# Designing a minibinder against glutaredoxin arsenate reductase

Our target is glutaredoxin arsenate reductase: MNTLKPRILILCTGNSCRSHLAEGILRDVAGDILDVSSAGSKPAGYVHPMAIEVMREIGIDVSGHRSKHLNEFLDGSVETVITVCGHADQACPVFPGRVNRHHWPFQDPAHASGTDEEVRAVFRRVRDEIRRVFTAYAEGRRDALKSVQSQTGSES

Our starting binder is: QKKRFYFFVTKKIGDNYRVIFIEQNYYYDDDDDDYYYTYDVYRKIVSKEELEELEDNGNVIIIRQ

Modelled complex:
């Protein structure tokens, strides 16, 4: 219910894997200051089971996440769009309003082949890289908020 | 291999600034006809002059809110 939090929309074509890893991580570390969602241009309709599994390993439950179309977010409420797969930037429509955009693609773990353990290892590597980037992003957003909140005092 | 930098100014420390960098490394793979990306994240204390140079650099993207 906190409408004062900036809305961050994380995009990937299918909205089934990388975007849910990023959404889960960013909400976990910064959900108190950011309104985090994810979406896709061609949503798969599900969250990849291995994505749910590897997130649970780090204590983050994404089993309730939904694969959704980005059209749900064209109402002007999005402050920042972050694309996380290589083709999502090209498929990203113009969002209404002034919207910050970042393009941070990651490897697609859903293309991994092999045993379950080999596939899980790829998902873990991608999860961990996403975690490093989005934790840094969260740190930057939190510190910028503190800087704005401490900007008081005399004006000329 | 090419690089792109994203950074935040997180706080002022005396006359200097603490910044967080997300360094995006990328290259085009001719065999796959696609781009590949890796990331390094680091923190740095920079002077006002260094900050102004970063703001003027075309390979540096400022994440401001």

Every structure and outcome here comes from computation, and none from measurement.

## Round 1

We begin with I20M+Y39M+R43I+Q65S, which is predicted to destabilize the complex severely. The binder's Y39 normally rests against target W104, F106, E129 and V133 and hydrogen-bonds to the P105 backbone, while its R43 pairs with target E139. Both the ring and the charge are removed, but the variant cannot be placed reliably, so we cannot apportion blame.

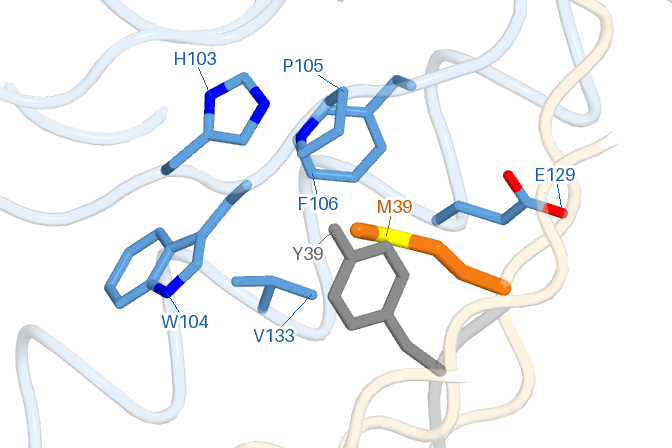
Y39M near target W104, P105 and F106, with the old side chain gray, the new one orange and target residues blue. In every panel, a dashed line is a polar contact in that particular model; the text goes by what most predictions agree on, which may be fewer bonds.

## Round 2

D34Y+R43H+R64E+Q65L is predicted to destabilize the complex. At the binder's tail, L65 finds target Y137, G140 and R141. However, H43 offers target E139 a hydrogen bond in place of a salt bridge, and binder Q24 lets go of the target's H103 backbone. Added contact evidently need not mean improvement.

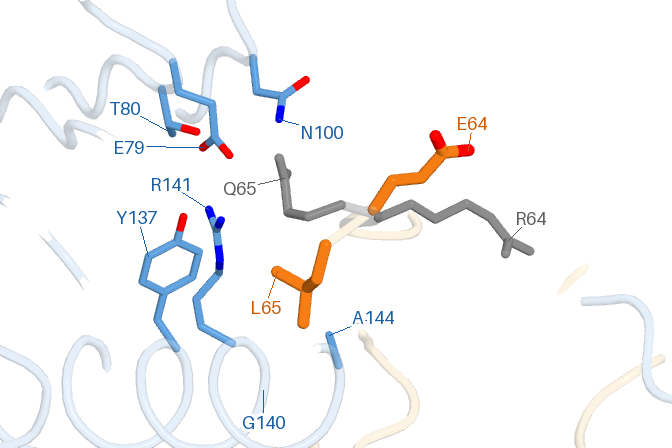
Q65L and R64E near target N100, Y137, G140 and R141.

## Round 3

With I20K+V41P+R43N+Q65N, the prediction is a sharp destabilization, and no dependable binding mode emerges. Binder V41 ordinarily lies in the third strand, against target helix residues R132, V133 and A136. Proline lacks the backbone NH used in strand pairing, so it may disrupt the sheet, though its companions could also contribute.

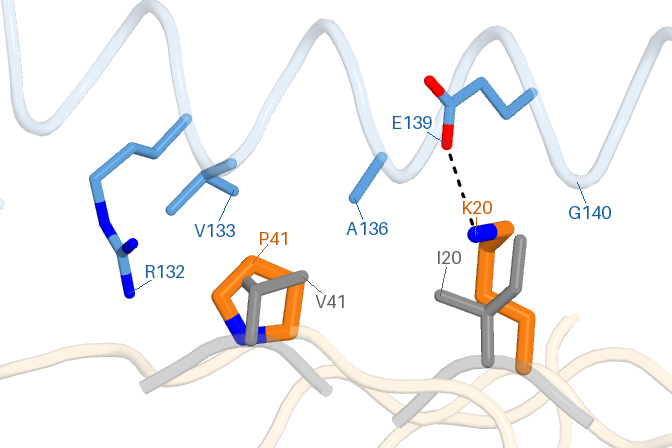
I20K and V41P near target R132, V133, A136 and E139.

## Round 4

Next comes Y6E+F8S+I22V+Y37Q, predicted to destabilize the complex. The binder's Y6, F8 and I22 together cover target W104 and the neighboring helix, and their smaller or polar replacements largely lose touch. The binder shifts, and Q37 gains a backbone hydrogen bond with target P105, apparently too little to repay the lost hydrophobic cover.

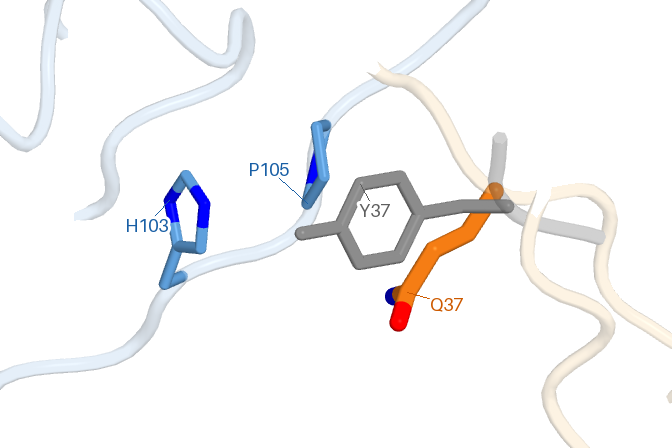
Y37Q near target H103 and P105.

## Round 5

A large destabilization is predicted for Y6D+T10E. On the binder's first strand, D6 hydrogen-bonds to target H102 and W104, but E10 brings negative charge close to target D143. The binder moves, and its R18 loses a salt bridge to target E139. Repulsion from this acidic patch is a plausible cause.

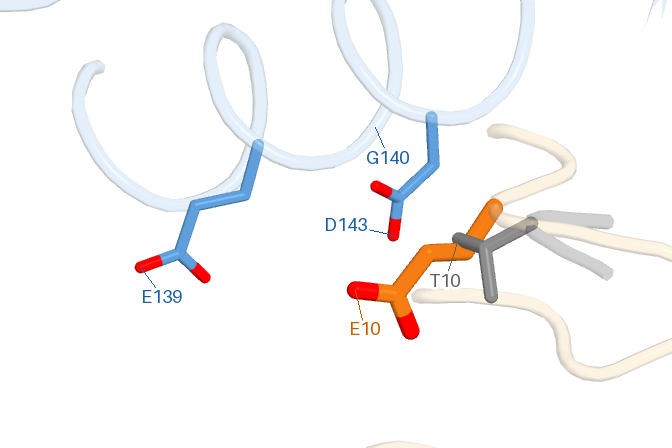
T10E near target E139, G140 and D143.

## Round 6

F8Y+T10I+Y39F+Q65E is predicted to destabilize the complex greatly. These look like mild changes, yet the model finds no convincing arrangement. Y39F strips the hydroxyl from a binder residue that hydrogen-bonds to the target's P105 backbone, which makes it a suspect, although we never see it tested alone.

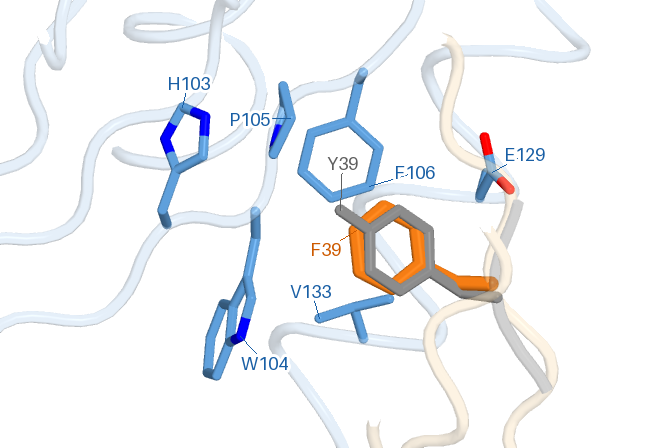
Y39F near target W104, P105, F106 and E129.

## Round 7

For F8Y+I20T, the model predicts a less stable complex. Binder Y8 trades contact with target Y137 for A136. On the second strand, the smaller, polar T20 only grazes target E139, and binder R18 loses its salt bridge to that glutamate. Perhaps isoleucine helps by supporting the glutamate's hydrocarbon stem.

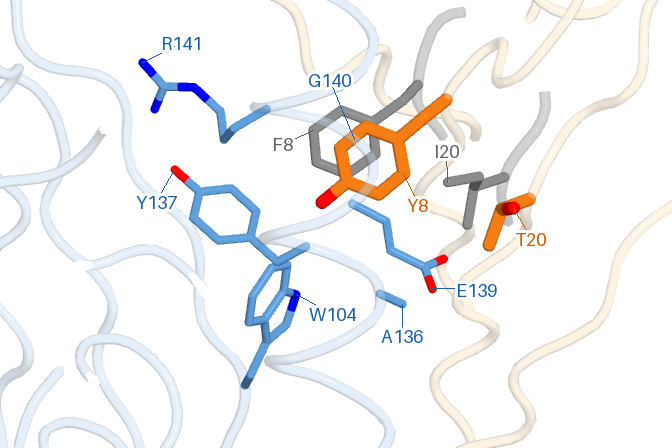
F8Y and I20T near target A136, Y137, E139 and G140.

## Round 8

T38E+V41A+R43H+Q65V leaves predicted stability essentially unchanged. Binder A41 hardly reaches the target helix, and H43 gives up the salt bridge to E139. Meanwhile, binder V65 meets target R141 and A144, and R64 gains a backbone hydrogen bond to target N100. Gains may offset losses, and the starting design remains the current lead.

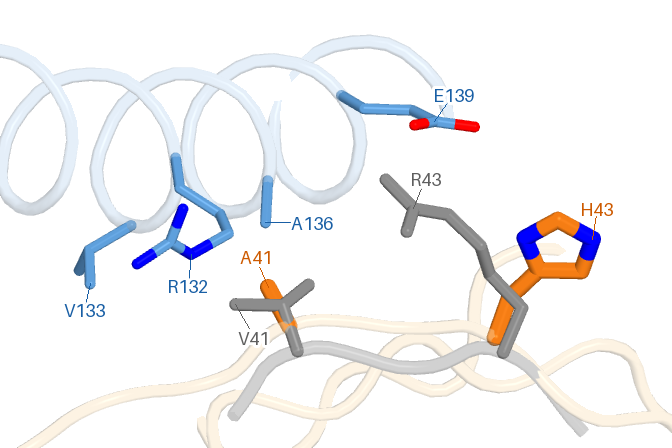
V41A and R43H near target R132, V133, A136 and E139.

## Round 9

V9G+K11L is predicted to stabilize the complex, and it becomes the current lead. Neither original residue has lasting target contact. G9 still has none, but binder L11 now lies against target D143 and K146, while binder T10 releases D143. Leucine probably suits the hydrocarbon portions of those charged side chains, though glycine may contribute indirectly.

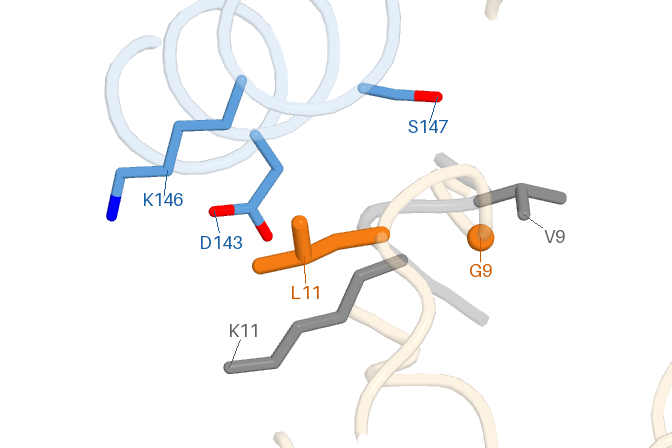
K11L and V9G near target D143, K146 and S147.

## Round 10

From this lead, Y6F+L11K+I20L+T38I is predicted to destabilize the complex substantially. Restoring lysine at binder position 11 loses target K146 and leaves only a glancing touch on D143, consistent with leucine's value there. The other substitutions keep their partners, but binder I22 comes away from target W104, so the trouble may be shared.

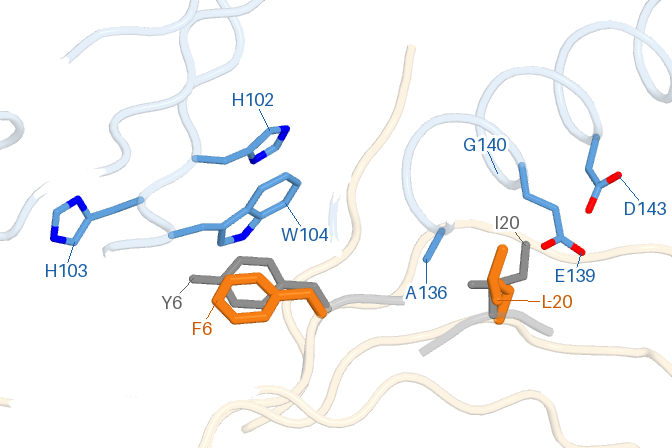
I20L and Y6F near target W104, A136 and E139.

## Round 11

We get no appreciable change in predicted stability from F8L+T10V+F21Y+V46I. Binder L8 leaves target G140 and reaches W104 and A136, while V10 loses a backbone hydrogen bond to target S147. The other substitutions sit outside the interface. Position 8 seems able to manage without a ring, but we keep the current lead.

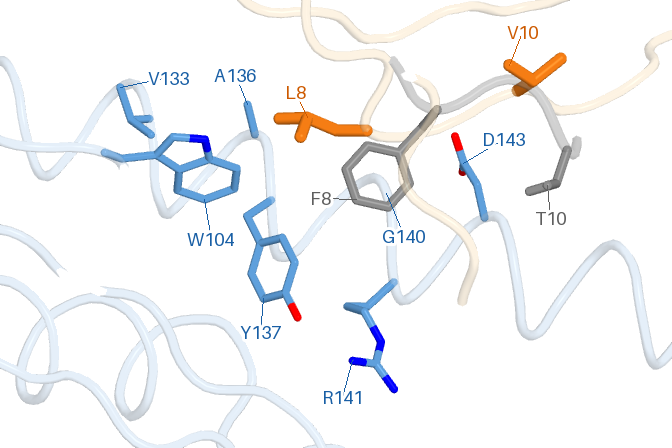
F8L and T10V near target W104, A136, Y137 and D143.

## Round 12

Y6F+E49K+L54F+N59R is predicted neither to stabilize nor to destabilize the complex, so the lead stays. Binder F6 meets target W104 just as tyrosine does, suggesting that the hydroxyl is dispensable. The remaining substitutions, in the binder's helix and a loop, make no sustained contact with the target.

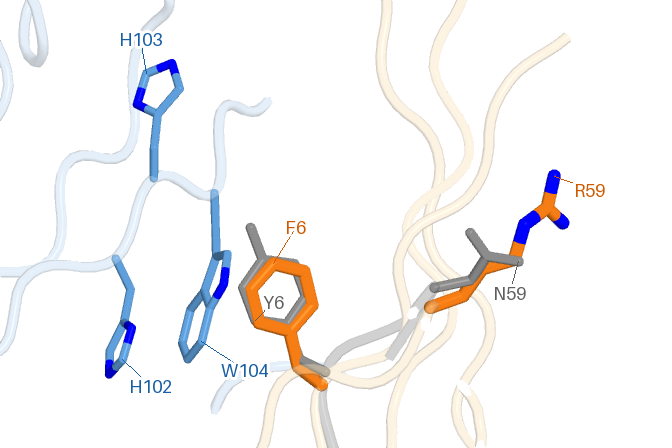
Y6F and N59R near target H102, H103 and W104.

## Round 13

R18V+I20L is predicted to destabilize the complex heavily. In the current lead, binder R18 forms salt bridges with target E139 and D143, and the short, neutral valine reaches neither. That is the likeliest explanation. Still, although L20 retains target A136 and E139, it also appears in round 10, so we cannot clear it.

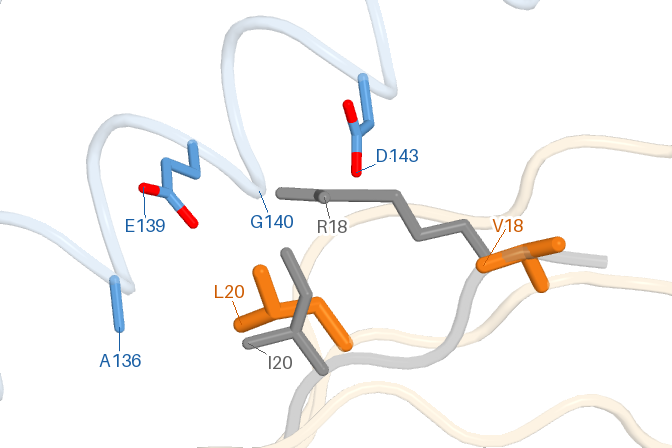
I20L and R18V near target A136, E139 and D143.

## Round 14

The prediction for Y6M+R43K is a major loss of stability. Binder K43 preserves the salt bridge to target E139, but M6 loses target W104. Binder F5 and F7 move into contact as F8 withdraws from target Y137 and G140. This suggests that the first strand rearranges without an aromatic ring at position 6.

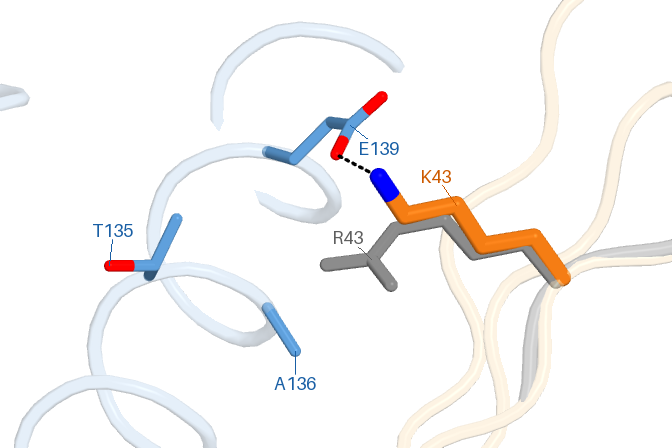
R43K near target T135, A136 and E139.

## Round 15

Y6F+F8V+T10V+I63V is predicted to stabilize the complex and takes over as the current lead. Binder F6 keeps target W104, V8 sits against A136, and V10 makes a backbone hydrogen bond to D143. In the binder's tail, V63 adds target Y137 to H102 and W104. Smaller side chains may let the surfaces settle together, but no substitution earns individual credit.

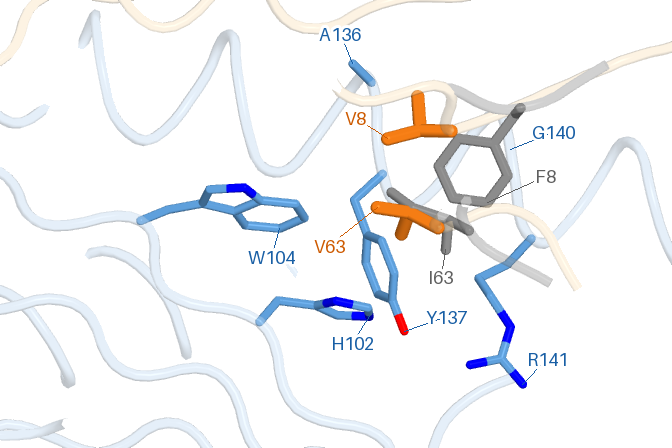
I63V and F8V near target H102, W104, A136 and Y137.

## Round 16

F6L+R18I+I20M+Q65M is predicted to destabilize the complex drastically. Binder L6 and M20 retain their partners, but I18 loses the salt bridge to target D143, and M65 loses target R141. The binder shifts, and although its R43 picks up D143, the result again suggests that a hydrophobic residue serves poorly at position 18.

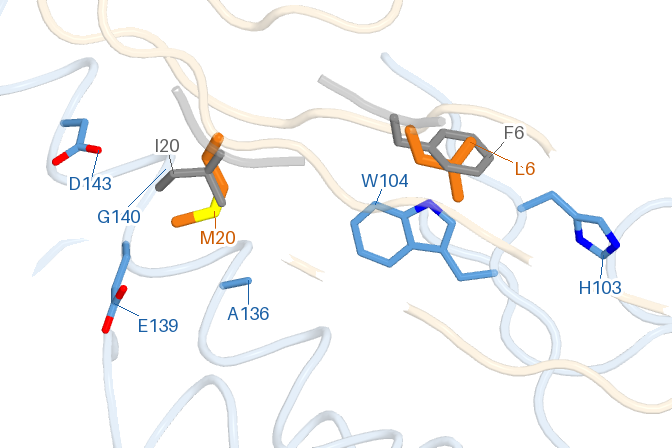
I20M and F6L near target W104, A136 and E139.

## Round 17

With F6R+L11M+I22S+V63Y, predicted stability falls steeply. Binder Y63 hydrogen-bonds to target H102 and Y137, R6 bonds to the H103 backbone, and M11 keeps leucine's partners. But binder S22 scarcely reaches the W104, V133 and A136 patch that isoleucine fills. New polar contacts seemingly cannot replace that hydrophobic center.

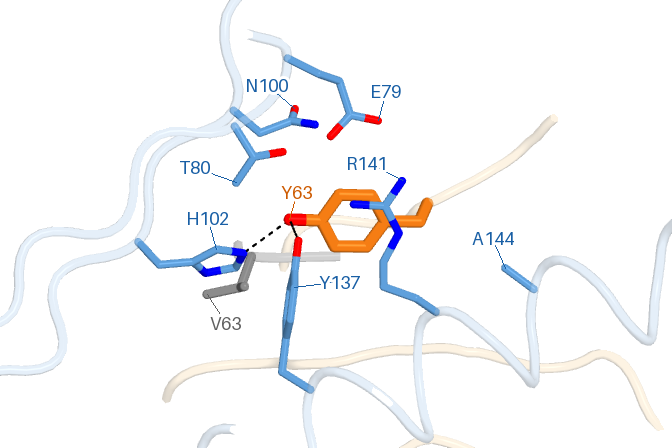
V63Y near target N100, H102, Y137 and R141, with the old binder overlaid on the new pose.

## Round 18

V8L+V10S+L11R+D33G is predicted to destabilize the complex. Binder R11 forms a salt bridge with target D143 but also approaches the positive K146, and S10 loses the backbone bond to D143. The larger L8 reaches target W104 while binder V63 loses it, which may reflect crowding.

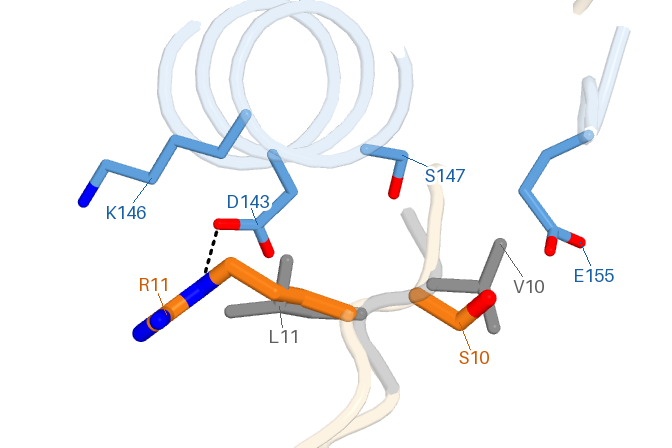
L11R and V10S near target D143, K146 and S147.

## What this target wants

The best design comes from round 15 and carries Y6F+F8V+V9G+T10V+K11L+I63V. It is predicted to form a far more stable complex than the starting binder, with a confidently modelled interface.

Its sequence is: QKKRFFFVGVLKIGDNYRVIFIEQNYYYDDDDDDYYYTYDVYRKIVSKEELEELEDNGNVIIVRQ

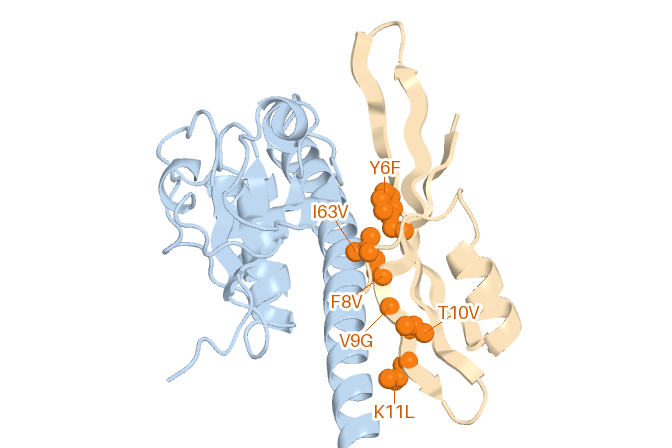
The whole final complex, with the target pale blue, the binder pale orange and side chains that differ from the start as orange spheres.

The predictions favor hydrophobic cover over target W104 and the adjacent helix: an aromatic ring at binder position 6, isoleucine at 22, and compact valines at 8 and 63. They also favor keeping binder Y39 against the target's W104–F106 loop, where it offers both a ring and hydrogen bonding.

Along the target's charged helix face, the favored binder has R18 at D143, I20 at E139, and a neutral L11 beside D143 and K146. Binder V41 and R43 add contact but appear more negotiable.

These preferences are inferred from combined substitutions. With that caution, the predictions argue against acidic residues at binder positions 6 and 10, proline at 41, smaller side chains at 22, positive charge at 11, and removing the positive charge at 18.